Side-chain edits to a nanobody against a MoaD/ThiS family protein

The target is a MoaD/ThiS family protein from Micrococcales, or possibly one domain of it. Its site spans helical, strand and loop segments, and mixes small and aliphatic side chains with a few polar and acidic ones. The binder is a 121-residue nanobody.

Target sequence: MTSRPSGTALTSVNVTVRYWASARAVAGCDSERLDVHAGVNVGVQVGGAQIGSENVGSVNVGDVLAAAAAAHTGLSVVLDVSTILLDGRAVTASEPLTEGAILEVLPPFAGG

Starting binder: QVQLQESGGGLVQAGGSLRLSCTYSGQIFNVYVVGWFRQAPGKERETVATIDLGRGITQYADAVKGRFTISRDNAKDTVYLEMNSLKPEDTAVYYCASRGMFTPGNEFKNWGQGTQVTVSS

Backbone model:
């Protein structure tokens, strides 16, 4: 079995996402594992956006959150206001991830 | 809360160059896309350029393509707008703004106070 047929396939990383509070309710689960791909060359104009990155490096937090939002209706609204932890540390969307990383989605405390 | 502060505006001759800086602070996870906008007197505010902080994907208004470059320095929590080959029609107040990754309608919710750029002939 050829490991990567013609051309290099995207690097993918298996990541666990844990959902708390309203994120858990919207996702419909406490946690899930996602296979997430790093960015790929896409020469596509979408709504005036220019997407022209080639190898954009490793999988980052933004890639995982995009995958999670695509998997769960309504989750993007919760993610928009949440703190994201990587191994207990608050991180930004640009933070790189490695195989087996664990992210936690922490929406703000309700009742303010 | 996200705070944005612009700097680097000023008076410059046509054909000249200027670099604007936008420094953001506060709850920076919620800073996913940063944009530069401008508003000339009597005109509606318009988008100049945007950059996504995750991948560095950029967009530019047609009027500035090839002349302006938006870039980021995540270590300094700063986004830049390098403006070259400036024209008098580039005269405006320039604003930095940001939005989250999943903000509905791609609305830019956090705005700086603006910095004046004046291009003289």
């Amino acid at each position: 079995m050829t490991s990567r047929p013609s051309g290099t396939a995207l690097t993918s990383v298996n990541v666990t996402v844990r959902y708390w509070a309203s994120a858990r309710a919207v996702a419909g689960c406490d946690s899930e594992r996602l296979d997430v791909h790093a960015g790929v060359n896409v020469g596509v104009q979408v709504g005036g956006a220019q997407i022209g990155s080639e190898n954009v490096g490793s999988v980052n937090v933004g890639d995982v959150l995009a995958a999670a939002a695509a998997a769960h209706t309504g989750l993007s609204v919760v993610l928009d206001v949440s703190t994201i932890l990587l191994d207990g540390r608050a991180v930004t969307a640009s933070e790189p991830l490695t195989e087996g990383a664990i992210l936690e989605v922490l929406p703000p405390f309700a009742g303010g | 809360q996200v705070q944005l502060q612009e700097s680097g505006g000023g008076l410059v001759q046509a054909g000249g160059s200027l670099r604007l800086s936008c420094t953001y602070s506060g709850q920076i996870f919620n800073v996913y896309v940063v944009g530069w906008f401008r508003q000339a007197p009597g005109k509606e505010r318009e988008t100049v350029a945007t950059i996504d902080l995750g991948r560095g994907i950029t967009q530019y208004a047609d009027a500035v393509k090839g002349r302006f470059t938006i870039s980021r320095d995540n270590a300094k929590d700063t986004v830049y707008l390098e403006m070259n080959s400036l024209k008098p029609e580039d005269t405006a107040v320039y604003y930095c703004a940001s939005r989250g990754m999943f903000t509905p309608g791609n609305e830019f919710k956090n705005w700086g106070q603006g910095t004046q750029v004046t291009v003289s002939s």

Numbering runs sequentially along each chain and follows no antibody scheme. Every structure and effect reported here is computed, and none is measured.

In the starting model, CDR1 places I28 against target T92, Y32 against target A93, and F29 against target L65, I84, T92 and A93. In CDR2, R55 forms a salt bridge with target D63 and a hydrogen bond to the backbone of target V56. In CDR3, M101 rests on target G62 and A66, F102 lies across target L65, A66, A69, S76, L79 and D80, and T103 hydrogen-bonds to that aspartate. Each variant is made from the working design, initially this binder, and replaces it only if predicted to bind better.

(1) Against the working design, the combination of F29->Q, R55->V and Q59->F loses heavily on predicted binding. No reliable pose emerges. The edits remove an aromatic ring from a largely nonpolar patch and the charge that pairs with target D63, while Q59 has no steady contact to lose. Their separate effects are unknown.

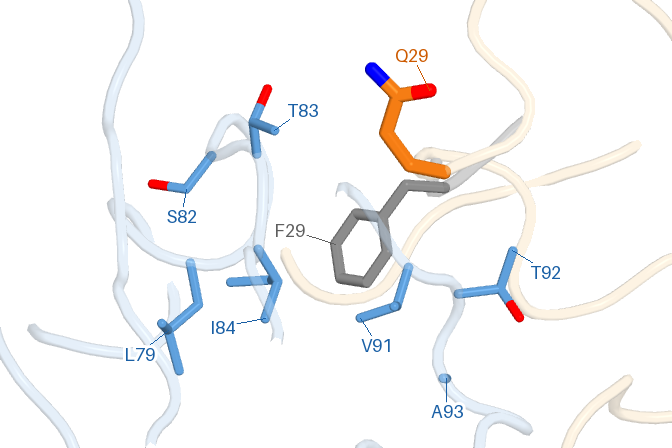
F29->Q, overlaid on the earlier pose near target I84, T92 and A93, with the old side chain gray, the new one orange and target residues blue. The close-ups each come from a single predicted structure, whose polar contacts are dashed; the text counts only contacts that most of the models share.

(2) The variant with N30->K, R55->G and T58->V is predicted to bind far worse. The model cannot place it with confidence. Binder N30 only grazes target D80 and S82, and binder T58 has no stable contact, so R55 is the natural suspect, although this variant does not isolate it.

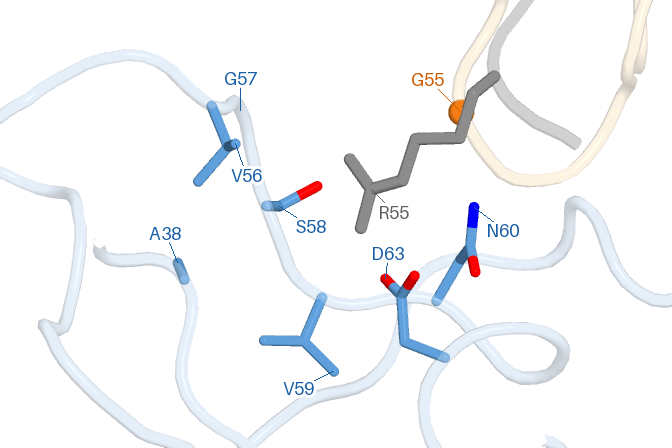
R55->G near target V56, N60 and D63.

(3) The binder carrying R55->G alone is predicted to fall far below the working design. Again the pose is uncertain, so this edit is sufficient for a large loss. Glycine cannot reach target D63 or V56, and may also loosen CDR2.

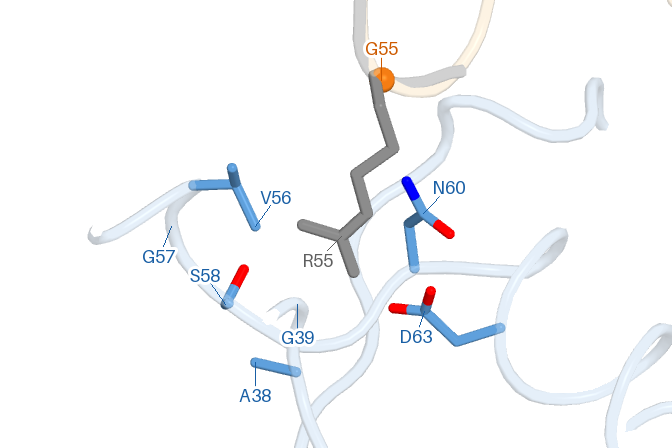
R55->G, overlaid on the earlier pose near target V56 and D63.

(4) As a result of L53->T, predicted affinity decreases. Both leucine and threonine merely brush target S94, so the contacts do not explain the loss. The larger nonpolar side chain may help support the binder's own loop.

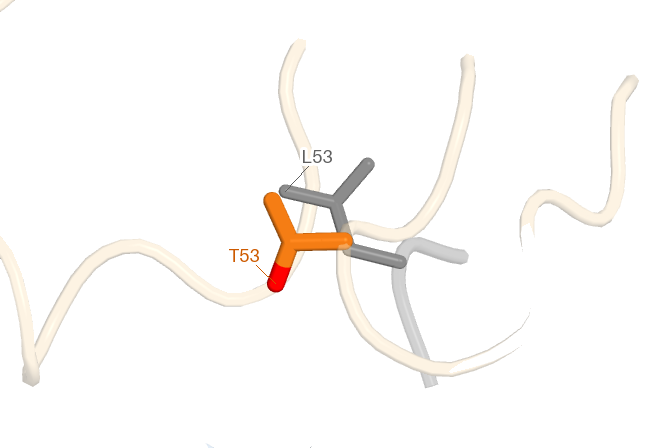
L53->T, with no target residue close enough to be drawn.

(5) Against the working design, I57->Y roughly ties on predicted binding. The tyrosine reaches target Q50, where isoleucine has no steady partner. Binder I28 also gains target V91, and R55 a hydrogen bond to the backbone of target S58. These additions bring no clear benefit, and the edit is not kept.

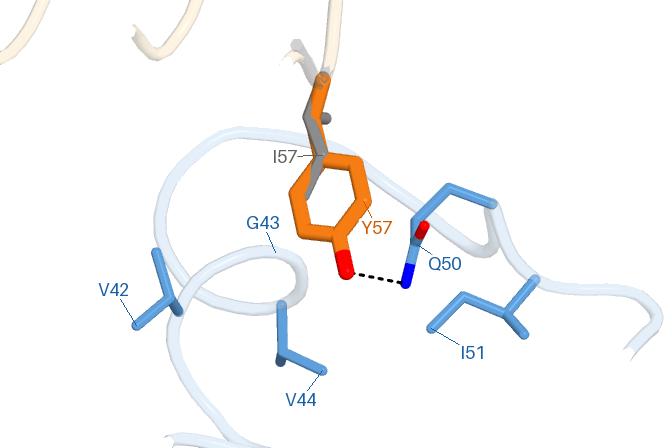
I57->Y near target Q50 and I51, with the old binder overlaid on the new pose.

(6) The variant with Y32->F, R55->F and I57->T is predicted to bind better. F32 retains the contact with target A93, F55 trades arginine's polar bonds for packing against target N55, and T57 has no stable contact. The pose shifts, and binder Q27 now rests on target V81 and hydrogen-bonds to the backbone of target V81 and S82. No single edit can be credited, but the salt bridge is evidently dispensable in this setting. All three edits enter the working design.

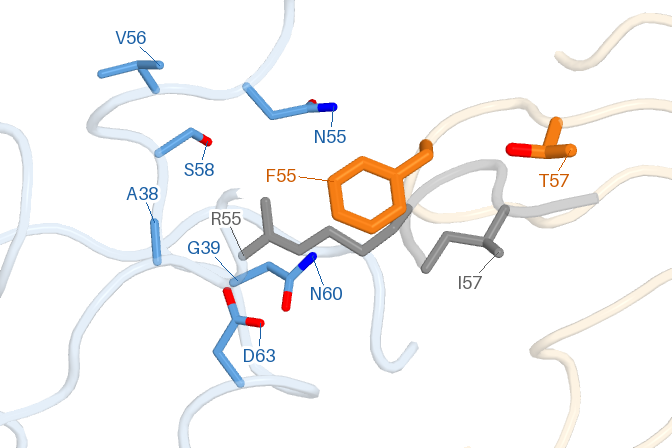
R55->F and I57->T near target N55, V56 and D63.

(7) The binder carrying I28->T, F29->W and F55->R is expected to underperform the working design. T28 only skims target T92, whereas isoleucine covers target A90, V91 and T92. W29 leaves the phenylalanine's patch for target V81, S82 and T83, perhaps because it is too large. The pose shifts and binder Q27 loses its contacts. R55 regains the salt bridge to target D63, apparently without making up the difference.

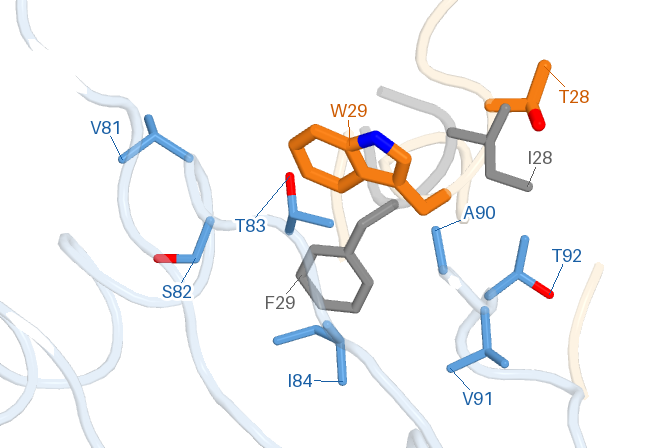
F29->W and I28->T near target V81, S82, T83 and T92.

(8) As a result of F102->G, predicted affinity drops sharply. No dependable pose remains. Glycine offers nothing to replace the ring lying against target L65, A66, A69 and L79, which suggests that this nonpolar contact anchors CDR3.

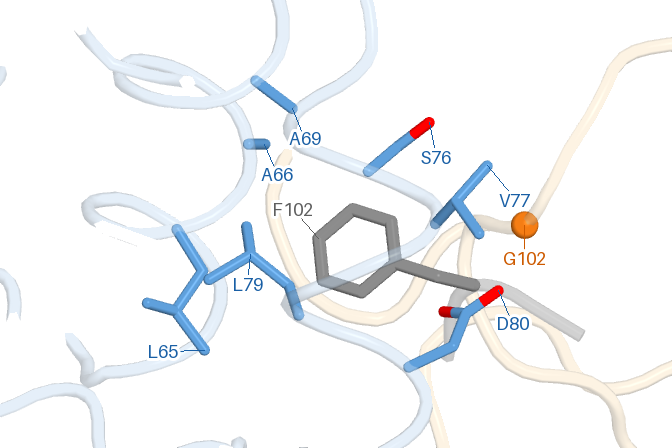
F102->G near target L65, A66, A69 and L79.

(9) Against the working design, I28->T alone is expected to lose by a wide margin. The complex is no longer modelled with confidence. A shorter, polar side chain presumably covers target A90, V91 and T92 poorly. Variant 7 holds a pose with this same edit, so its cost appears to depend on the accompanying changes.

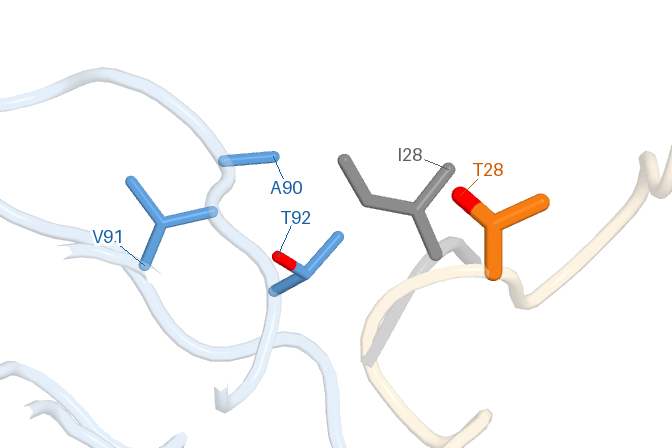
I28->T near target A90, V91 and T92.

(10) The variant with F29->H, F55->M and F102->L is expected to bind much worse. It has no trustworthy pose. Three phenylalanines go at once, including the two that contact target L65. Histidine is more polar and leucine lacks a broad, flat face, but the loss cannot be assigned to one position.

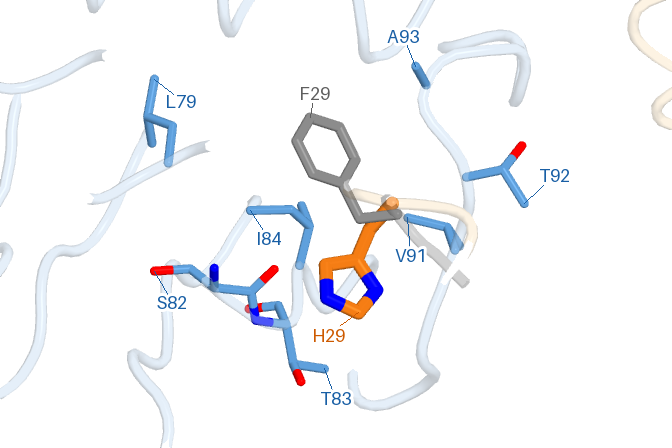
F29->H near target I84, T92 and A93.

(11) The binder carrying I28->V, L53->Y and F102->H is predicted to trail the working design by far. Its placement is unresolved. Valine shortens the side chain against target V91, tyrosine adds bulk where the L53 backbone now hydrogen-bonds to target S94, and histidine brings polarity toward target L65 and L79. Any of these could contribute.

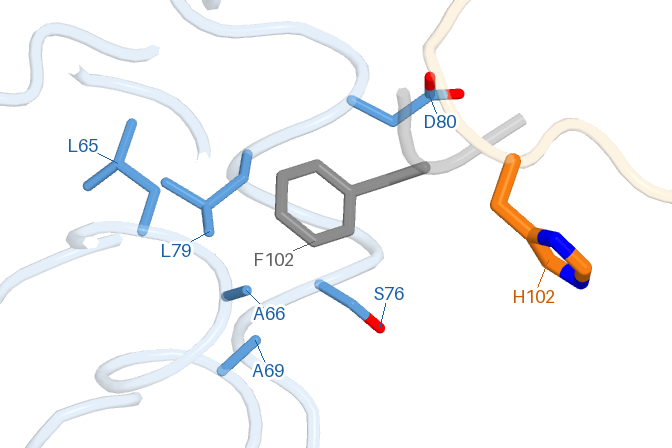
F102->H, overlaid on the earlier pose near target L65, L79 and D80.

(12) As a result of Q27->M, N30->T and L53->I, computed affinity falls steeply. No convincing pose is found. Methionine cannot reproduce glutamine's hydrogen bonds to the backbone of target V81 and S82. The other edits put β-branched residues at position 30, which now bonds to the backbone of target D80, and at position 53, beside target S94. The three effects are not separable.

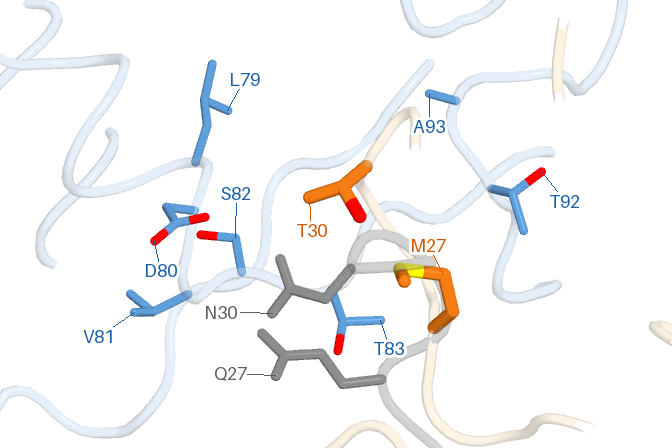
Q27->M and N30->T, overlaid on the earlier pose near target D80, V81 and S82.

(13) Against the working design, N30->H loses a great deal of predicted binding. The model settles on no firm pose. The cause could be loss of asparagine's hydrogen bond to the backbone of target D80, or difficulty fitting a ring into that space.

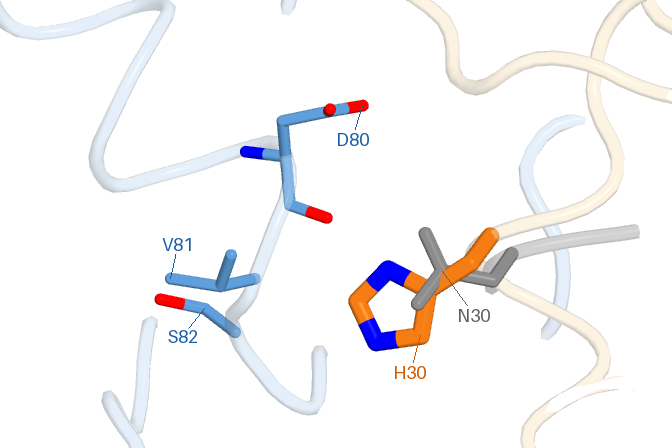
N30->H near target D80, V81 and S82.

(14) The G54->T variant is predicted to bind far better. Glycine hardly reaches target S94, whereas threonine packs against it. A small, partly polar side chain suits a serine neighbour, and may also stiffen CDR2. The edit joins the working design.

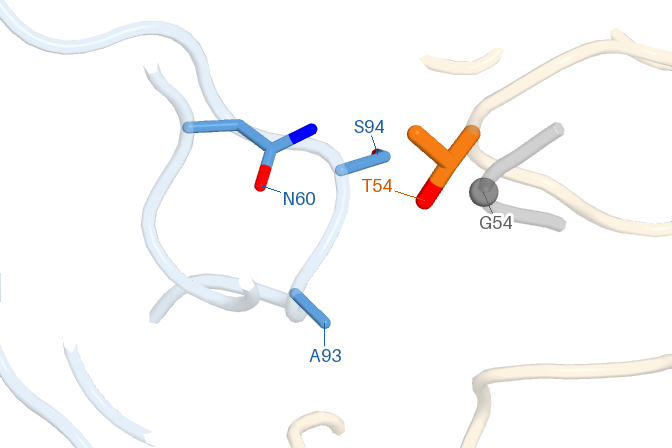
G54->T near target N60, A93 and S94.

(15) The binder carrying L53->S is expected to fall well short of the working design. S53 makes a backbone hydrogen bond to target S94, which leucine only grazes in the current pose, but binder T54 loses its packing there. Together with variant 4, this suggests that leucine acts indirectly by positioning the loop.

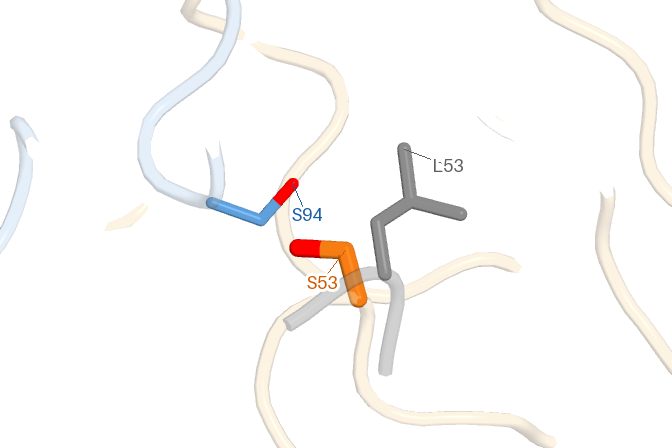
L53->S near target S94.

(16) As a result of M101->P, predicted affinity declines. Methionine lies against target G62 on the helix, whereas proline touches target A93 instead. A long, flexible side chain may reach that helical surface more easily, and proline may also constrain the backbone just before binder F102.

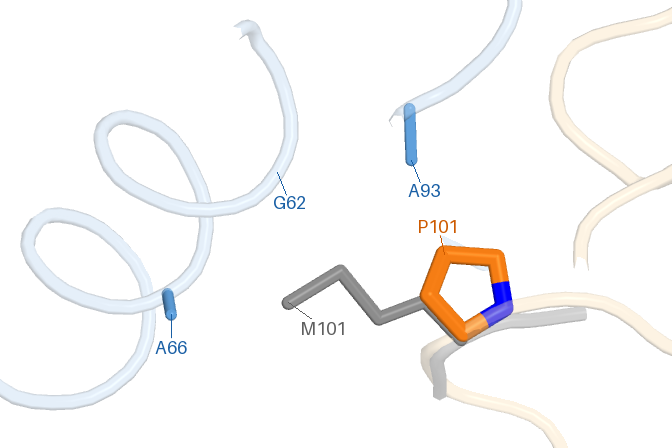
M101->P near target G62, A66 and A93.

(17) Against the working design, Q27->R loses badly on computed binding. The pose becomes unreliable. Glutamine both packs on target V81 and S82 and hydrogen-bonds to their backbone. Arginine can also donate hydrogen bonds, but its length and charge may not fit the same geometry.

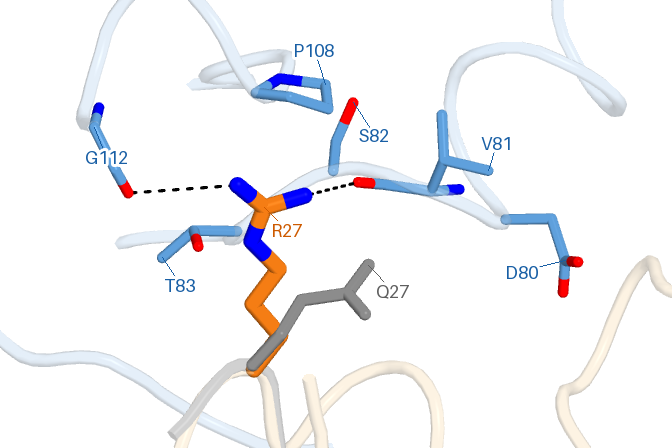
Q27->R near target D80, V81 and S82.

(18) The D52->Y variant is expected to bind far worse. Aspartate has no steady target contact, while tyrosine packs on target D80 and V81 in a different pose. The new contact thus seems to come at the expense of the established arrangement.

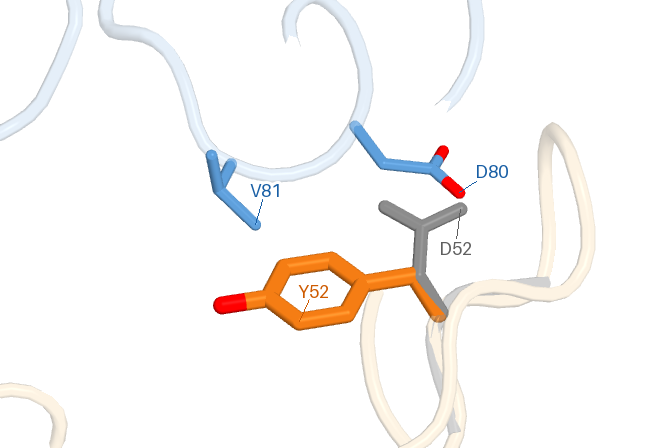
D52->Y near target D80 and V81, with the old binder overlaid on the new pose.

(19) The binder carrying N30->A is predicted to outperform the working design. Alanine gives up the hydrogen bond to the backbone of target D80 and makes no steady contact of its own. The contacts alone do not explain the gain, but crowding now seems a likelier reason than the lost bond for the histidine result in variant 13. The edit is kept.

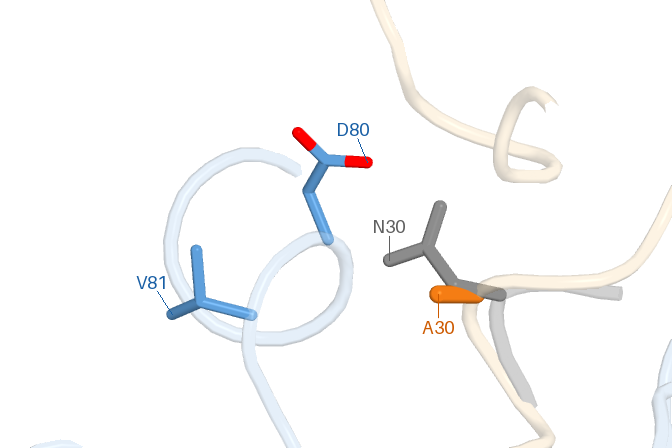
N30->A near target D80 and V81.

The best design overall carries N30->A, Y32->F, G54->T, R55->F and I57->T. It has a confidently modelled interface and is predicted to bind far better than the starting binder.

Final binder: QVQLQESGGGLVQAGGSLRLSCTYSGQIFAVFVVGWFRQAPGKERETVATIDLTFGTTQYADAVKGRFTISRDNAKDTVYLEMNSLKPEDTAVYYCASRGMFTPGNEFKNWGQGTQVTVSS

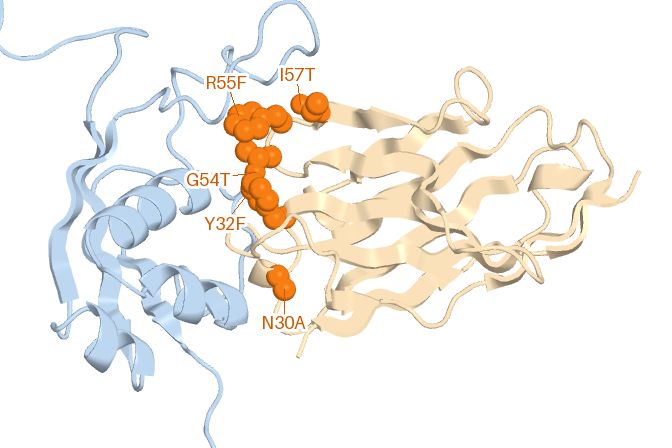
The final complex, with the target pale blue, the binder pale orange and side chains that differ from the start as orange spheres.

For this target, the predictions favor a nonpolar core edged by polar contacts. Binder F102 covers the helical surface around target L65, A66, A69 and L79, with M101 beside it on G62 and A66. Binder I28 and F29 cover target I84 and A90 through A93, with F32 also on A93. At the edges, the models favor glutamine at binder position 27 against target V81 and S82, threonine at 54 against target S94, and a small residue at 30. Target D80 is met by hydrogen bonds from binder T103 and a salt bridge from K109, and target S94 by a hydrogen bond from framework N74, although no variant tests these three binder residues.

The predictions argue against stripping the ring from binder position 102, making 28 or 53 small and polar, and placing arginine at 27, histidine at 30, tyrosine at 52 or proline at 101. Glycine at 55 is also disfavored, though a salt bridge to target D63 is not required. An added contact appears worthwhile only if the nonpolar core stays in place.